# Recognition of a PDZ Domain by a Minibinder

A phenylalanine stood out in the site, its aromatic ring accompanied along the same strand by an isoleucine and an alanine. It belonged to a PDZ domain-containing protein from jawed vertebrates (Gnathostomata), the target of a 94-residue minibinder. All structures and outcomes described here were computed, and none was backed by experiment.

Target sequence: MAQDQDGHRQQDSHVMQAVSLNDMECDHLAALATRQVKIKRDPVYGFGFIAGGEKPVIVRAVSPGGPSEGRLIPGDQILAINDEGVSSVPRERVIDLVR

Starting binder: QPELELVVRPPSKKEQKAGKEEEKEFLKRKLPIIFNGKEIILTIEEFMKFIRENFKGAIQKEEGDKLIISDENGNVLEIDKKQEKELGFFPVNQ

This is the structural model for those sequences.
């Protein structure tokens, strides 16, 4: 049973553990990640996304070719805007902050 | 404001699949608008393309219960503000 997971002789990346996480474990880990994004207003596209829902507001669509493409994806939950936490505020406040 | 800084939490892979399906269903939703005095029904996707392609330089105003979008050519589009909550932030020129 001792096994050659001995050690990660590969301090870099060549020692492999069983890495297949089930879907639930992967879903949980992804849900914990957050990221900070900056989006510049474009004269044609604005910020280039549509959001909906509430508490938190979520991204529902991203305009192809706009400034949010590659930065936001549908399903992203908006937790803060310009350093103001918005995860529990009414969507009207979110709209005001983006407007 | 010229720049927006967001903190977002991405969907899980399951939520991402569901989100893609939800996006497809959202884009198919019907949106009644009034365009130059005539009622037209567009999908959300058609509306987004219509604004992007045809209302360059658009000015957006609120009048009572309506959102009014006009362009340099005198075209006018009106949307019931109850519909605005479902549209959120759509591309409009400054």
């Amino acid at each position: 049973m001792a096994q050659d997971q001995d050690g990660h002789r590969q301090q870099d990346s060549h020692v492999m553990q069983a890495v297949s996480l089930n879907d639930m474990e992967c879903d949980h880990l992804a849900a914990l990640a957050t990221r900070q994004v900056k989006i510049k207003r474009d004269p044609v596209y604005g910020f280039g996304f549509i959001a909906g829902g509430e508490k938190p507001v979520i991204v529902r669509a991203v305009s192809p070719g706009g400034p949010s493409e590659g930065r936001l994806i549908p399903g992203d939950q908006i937790l803060a805007i310009n350093d103001e936490g918005v995860s529990s505020v009414p969507r009207e406040r979110v709209i005001d902050l983006v407007r | 404001q010229p720049e927006l800084e967001l903190v977002v939490r991405p969907p899980s892979k399951k939520e991402q699949k569901a989100g893609k399906e939800e996006e497809k269903e959202f884009l198919k939703r019907k949106l009644p608008i009034i365009f130059n005095g005539k009622e037209i029904i567009l999908t959300i996707e058609e509306f987004m393309k219509f604004i992007r392609e045809n209302f360059k330089g658009a000015i957006q105003k609120e009048e009572g219960d309506k959102l009014i979008i006009s362009d340099e050519n005198g075209n006018v589009l009106e949307i019931d503000k109850k519909q605005e909550k479902e549209l959120g932030f759509f591309p409009v020129n400054q």

The binder's first strand made backbone hydrogen bonds with two target segments, R35 to I39 and Q77 to N82. Its first two helices met target I50, I73 and the loop bearing V44 and Y45, while F89 in its tail lay against target F49, A51, V94, I95 and V98. Each variant was built on the current lead, the best design up to that point.

## The first strand and the loop beyond it

The first variant combined L6I and P91L. In the binder's first strand, L6 had rested against target V37, L72 and I81, while P91 in the tail had grazed target Y45 and G46. With these substitutions, the predicted interaction was essentially undisturbed, and the starting design remained the lead. I6 kept the backbone bond to target V37 but turned to target F49, and L91 had no steady partner. The strand apparently accepted either packing arrangement.

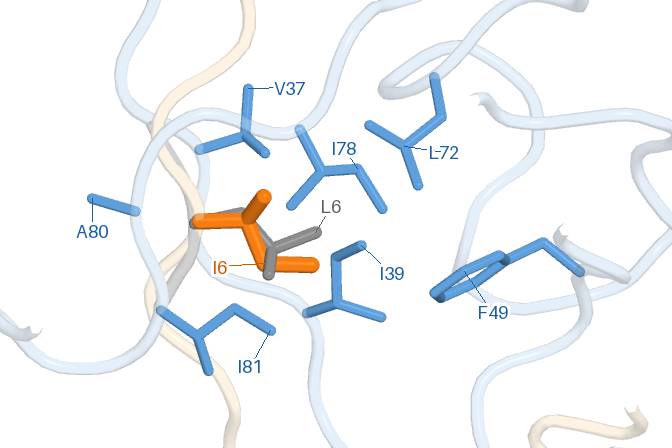
L6I, with the old side chain in gray, the new one in orange, and target residues including V37, F49, L72 and I81 in blue. Dashes in these pictures mark polar contacts in a single prediction; a bond that most other predictions lack is treated as absent in the text.

P10Q, I41T and G57P came together. Only P10, in the loop after the first strand, had held a steady contact, with target A33. After these substitutions, the predicted affinity was higher, and the variant became the current lead. Q10 formed a backbone hydrogen bond with target A33 and also bonded to target R35. T41 made no steady contact, P57 brushed target P43, and binder F90 took over target A51 and I95 from F89. Replacing proline frees a backbone NH, a plausible but unisolated source of the gain.

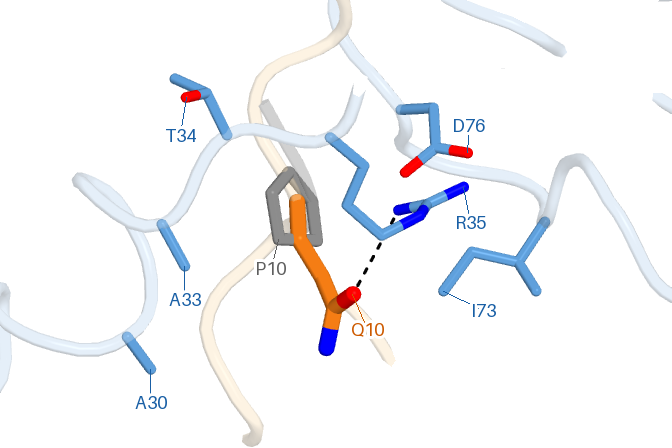
P10Q beside target A33, T34 and R35.

## The surface around target I50 and A51

Another variant carried P2I, R52K and F90D. P2 had paired with the backbone of target R41, R52 in the second helix had touched target V44 and Y45, and F90 had covered target A51, V57, V94 and I95. The modeled complex suggested looser binding than in the current lead. I2 and K52 preserved their contacts, but D90 only skimmed target F49 and I50. A carboxylate poorly replaces a ring on nonpolar surface, making F90D the likeliest cause.

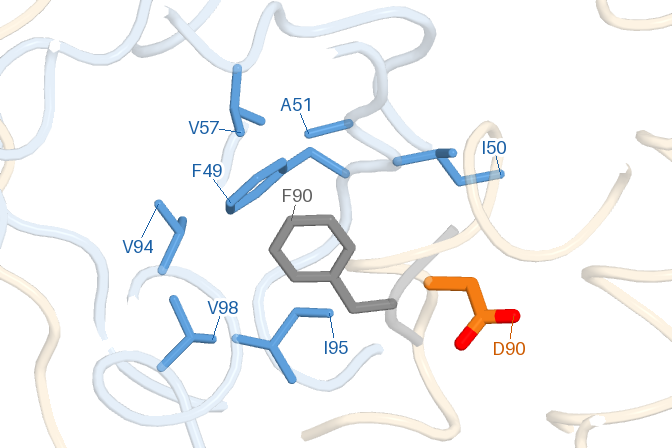
F90D with target A51, V57, V94 and I95.

F26N altered a first-helix residue that had lain across target I50, R60 and A61. Per the model, it probably impaired recognition. N26 retained only a glancing contact with target R60, suggesting that a small polar amide could not cover the surface the ring had spanned.

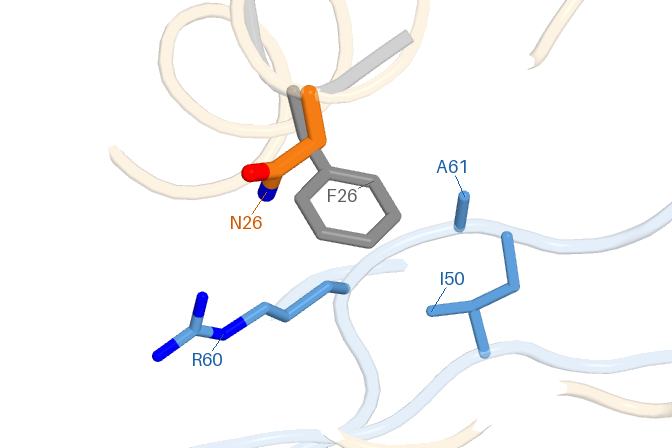
F26N facing target I50, R60 and A61.

## The paired strand and the tail

R9K changed a first-strand arginine that had paired with the backbone of target Q77, made a further hydrogen bond to it, and leaned on target Q77 and L79. Once it was introduced, the predicted interaction strengthened, and K9 was carried forward. Lysine kept the pairing and packing but lost the extra bond, so local contacts did not explain the gain. In the tail, G88 gained a backbone bond to target R60 and F90 reached target G52.

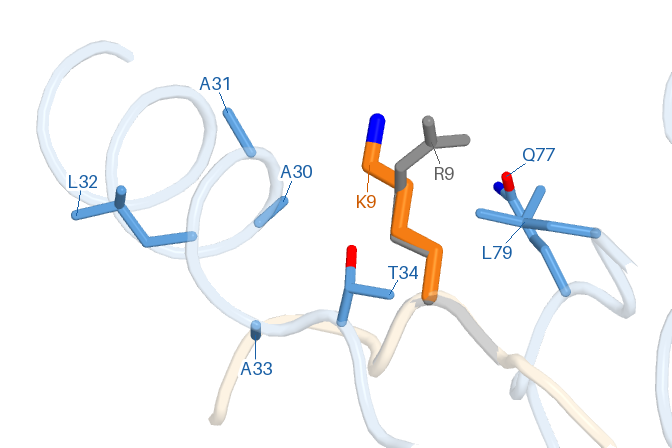
R9K near target A31, Q77 and L79.

V7T, Q10K and M48L were tried together. V7 had paired with target L79 and A80, Q10 had engaged target A33 and R35, and M48 in the second helix had touched target I50, A61 and S63. Due to these substitutions, the modeled interaction was severely undermined. T7 kept its contacts, K10 exchanged target R35 for I73, and L48 retained only target I50. Binder E23, F26 and R52 also lost contacts, so poorer seating of the helices may have contributed.

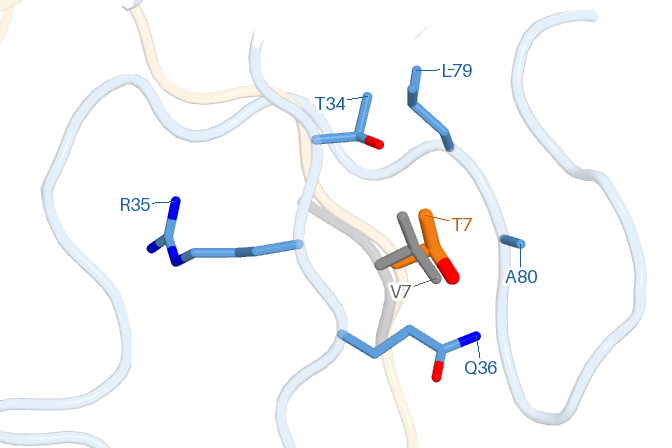
V7T alongside target Q36, L79 and A80.

Q10K was also combined with G88F and V92K. Q10 had bonded to target A33 and R35; in the tail, the G88 backbone had bonded to target G53 and R60, and V92 had touched target F49 and V98. After these substitutions, the expected affinity was lower. K10 again left target R35 for I73, F88 traded its backbone bonds for contact with target I50, and K92 found no steady partner. F90 also lost target A51. Both loop and tail were plausible sources of the decline.

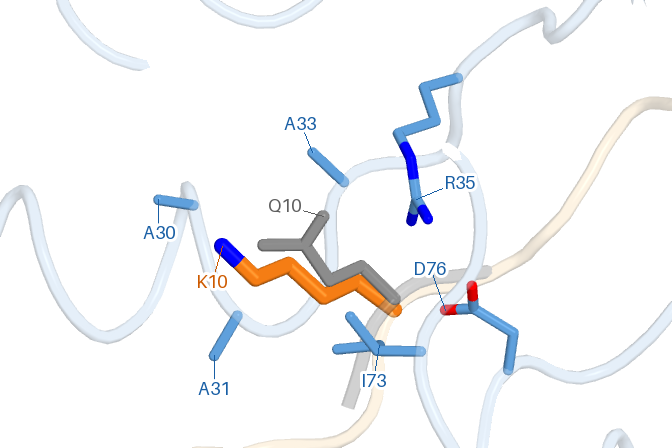
Q10K among target A33, R35 and I73.

L4V and F90S shortened two side chains. L4 in the first strand had nestled against target F47, F49 and V98, and F90 had spanned target A51, G52, V57, R91, V94 and I95. The modeled complex suggested that the pair loosened binding. V4 kept its backbone bond to target I39 but its side chain reached only F47, while S90 merely grazed target I50 and I95. Lost nonpolar contact at either position could have been responsible.

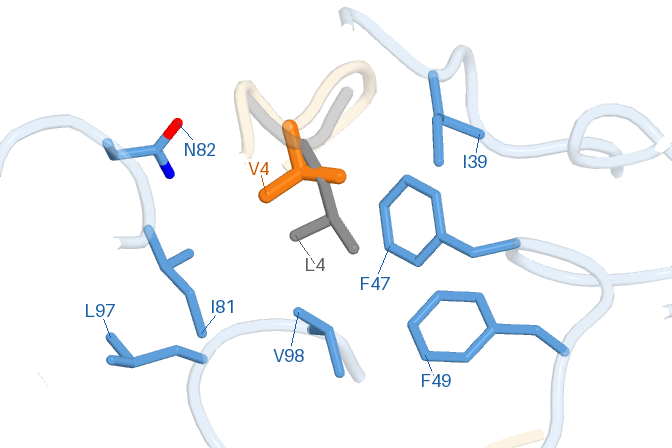
L4V with target F47, F49 and V98.

Q10V replaced the loop glutamine that had bonded to target A33 and R35. Per the model, it probably left recognition intact, and the lead kept Q10. V10 preserved the backbone bond and lay against target A33, T34 and R35. The hydrogen bond to R35 therefore seemed dispensable when backbone pairing and packing remained.

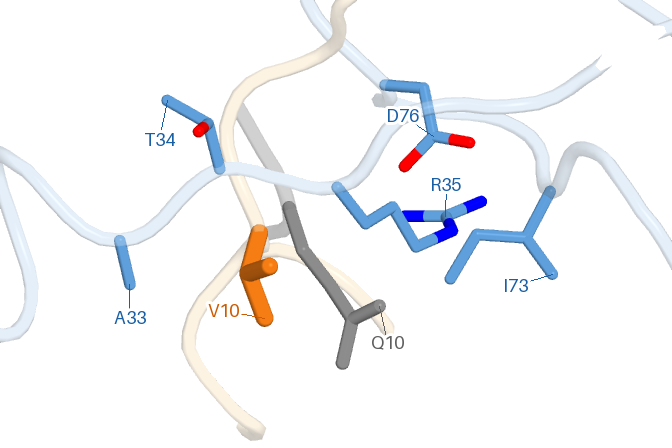
Q10V beside target A33, T34 and R35.

L4W enlarged the strand residue that had contacted target F47, F49 and V98. Once it was introduced, the predicted interaction weakened. W4 added target I81, N82 and L97 but lost F49, and binder L6 lost its side-chain contact with target V37. The bulky indole probably disturbed the strand's fit despite reaching more of the target.

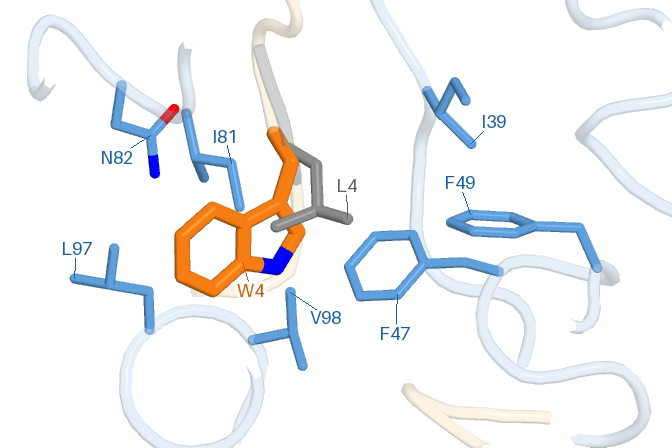
L4W amid target F47, F49, I81, L97 and V98.

E5A, Q10M and R52L formed one variant. E5 in the strand had hydrogen-bonded to target Q36 and lain along Q36 and K38, Q10 had bonded to target A33 and R35, and R52 had touched target V44 and Y45. Due to these substitutions, the computed interaction was undermined. A5 kept only its backbone bonds to target N82, M10 touched target R35 without bonding to it, and L52 kept both partners. Truncating E5 was a reasonable suspect, though it was never tested alone.

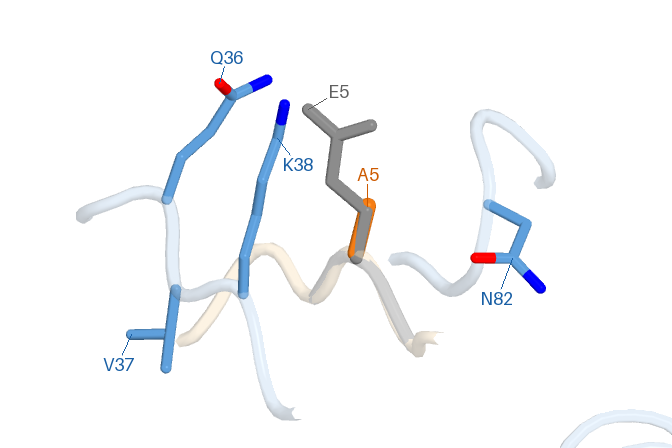
E5A near target Q36, K38 and N82.

L6E, F90M and N93Y followed. L6 had touched target V37, L72 and I81, F90 had covered the patch around target A51 and V57, and N93 in the tail had skimmed target R41 and Y45 to F49. After these substitutions, the predicted affinity was about the same, and none was retained. E6 kept only its backbone bond, M90 moved to target I50, and Y93 brushed target R41. Binder F89 stepped onto target A51 and V57, perhaps compensating for the missing ring.

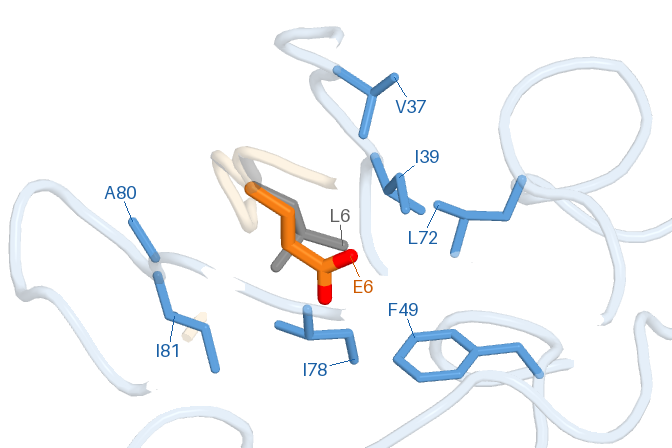
L6E with target V37, L72 and I81.

## The helices and the loop before them

E23K was paired with E62F. E23 in the first helix had touched target A61 and P74 and bonded to the backbone of target V62; E62 in the fourth strand had grazed target I95 and R99. The modeled complex suggested much looser binding than in the current lead. K23 only brushed target P74, F62 met target I95, and binder F26 lost target I50. Lysine cannot accept a hydrogen bond as glutamate does, which may have unseated the helix, although E62F could have shared the blame.

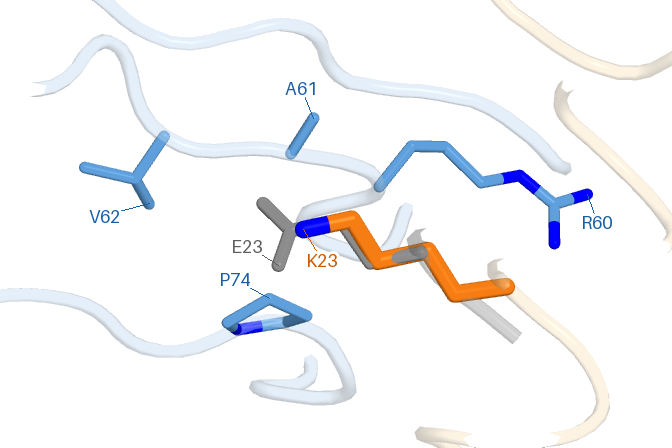
E23K facing target R60, A61, V62 and P74.

Q16S shortened a first-helix residue that had rested on target I73. Per the model, it probably impaired recognition severely. S16 had no steady contact, Q10 lost its packing against target R35, and the tail shifted. Serine was presumably too short to reach I73, though that contact alone hardly explained so large an effect.

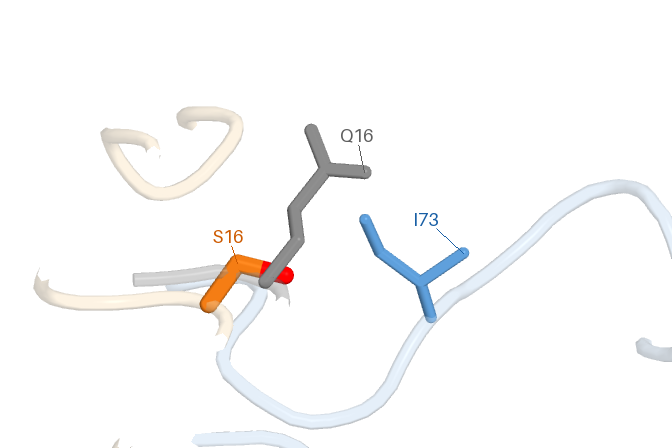
Q16S beside target I73.

L6I was next combined with Q10P. L6 had contacted target V37, L72 and I81, and Q10 had bonded to target A33 and R35. Once both were introduced, the modeled interaction weakened. I6 again turned to target F49, while P10 lost its hydrogen bonds and made only faint contacts. Since L6I had been tolerated in the first variant, proline's missing NH was the likelier cause.

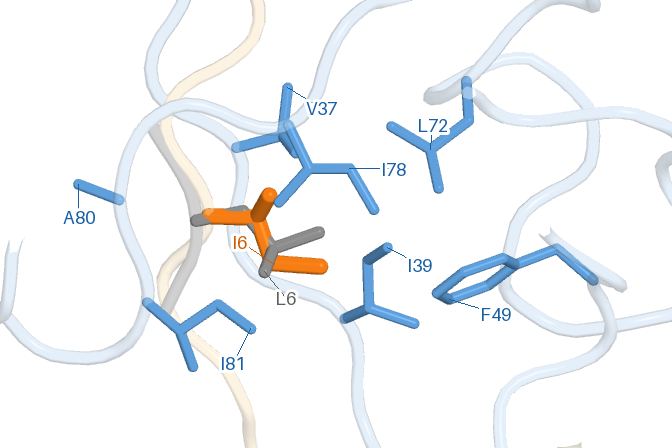
L6I among target V37, F49, L72 and I81.

## The third and second helices

I40K and K85R changed residues in the third strand and third helix, neither of which had a steady target contact in the current lead. Due to these substitutions, the predicted interaction was reinforced, and both were carried forward. K40 remained unengaged. R85 formed a salt bridge with target E92 and, despite their like charges, lay against target R91 with a backbone hydrogen bond. Binder E84 gained a salt bridge with target R99. These contacts pointed to K85R, although its effect was not isolated.

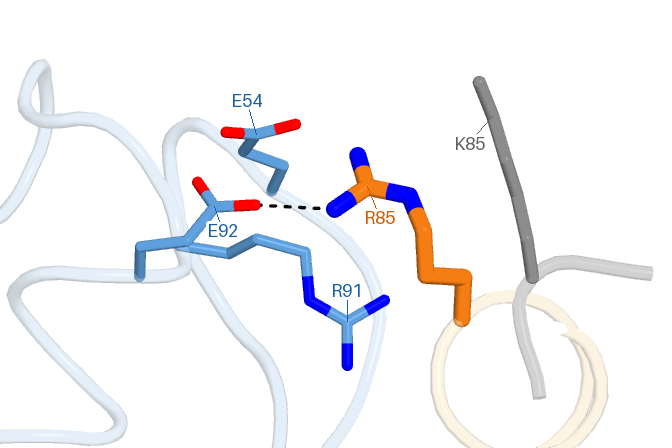
K85R with target E54, R91 and E92.

R52W replaced the second-helix arginine that had lain against target V44 and Y45. After this substitution, the predicted affinity was far lower. W52 touched and hydrogen-bonded to target Y45 but ceded V44 to binder K56, and contacts were lost in the strand and tail. A rigid indole may have fitted this loop less well than a flexible chain.

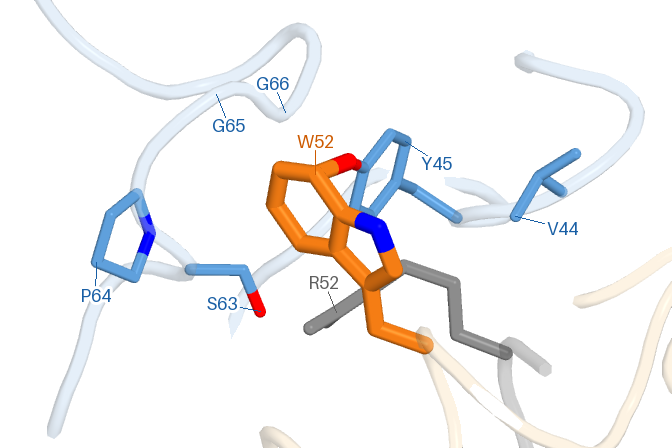
R52W near target V44, Y45 and S63.

I51N was combined with P91L. I51 in the second helix had made no steady contact, and P91 had by now settled against target F49. The modeled complex suggested essentially unchanged binding, and the lead stayed as it was. Neither new residue held the target steadily, and binder E84 lost its bonds to target R91 and R99, so those contacts appeared dispensable here.

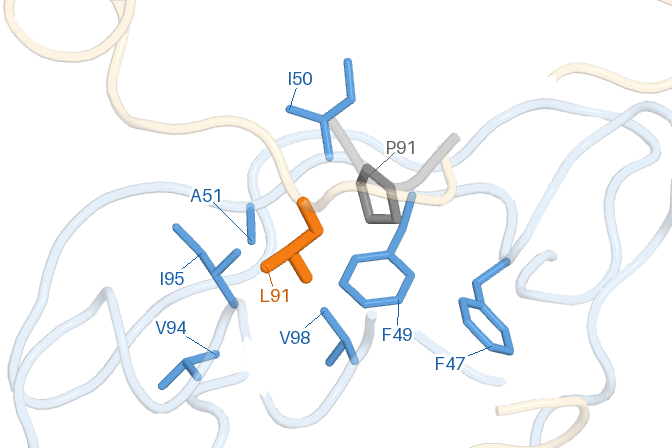
P91L with target F47, F49 and V98.

## The whole interface

The best design carried R9K, P10Q, I40K, I41T, G57P and K85R. Its interface was confidently modeled, and it was predicted to bind far better than the starting design.

Final binder: QPELELVVKQPSKKEQKAGKEEEKEFLKRKLPIIFNGKEKTLTIEEFMKFIRENFKPAIQKEEGDKLIISDENGNVLEIDKKQERELGFFPVNQ

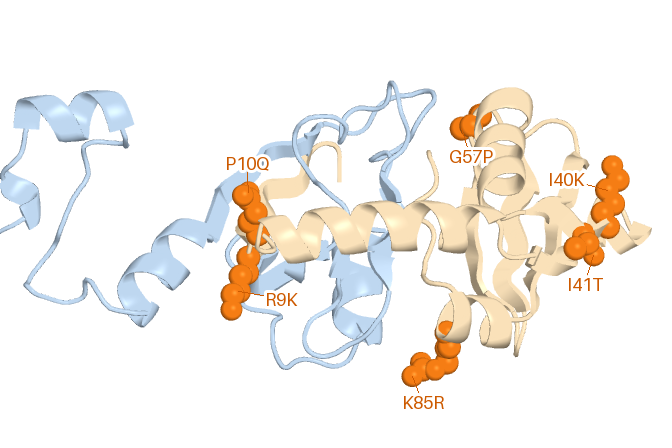
The whole final complex, with the target in pale blue, the binder in pale orange, and side chains that differ from the start as orange spheres.

The predictions favored a binder strand paired with both target segments and extended by a backbone bond from position 10 to target A33. Glutamine or valine served there, whereas variants introducing proline, lysine or methionine fared worse, always alongside other substitutions. Leucine suited position 4 against target F47, F49 and V98, glutamate at 5 seemed worth keeping, and lysine outperformed arginine at 9. Positions 6 and 91 appeared more permissive.

In the helices, the predictions favored Q16 against target I73, E23 at the backbone of target V62, F26 and probably M48 over target I50, and R52 along target V44 and Y45. The best design also placed R85 beside target E92. In the tail, they favored a phenylalanine, from position 89 or 90, on the nonpolar patch around target A51 and V57. They argued against small polar residues at 16 and 26 and tryptophan at 4 and 52, and, less directly, against charge reversal at 23 and aspartate or serine at 90.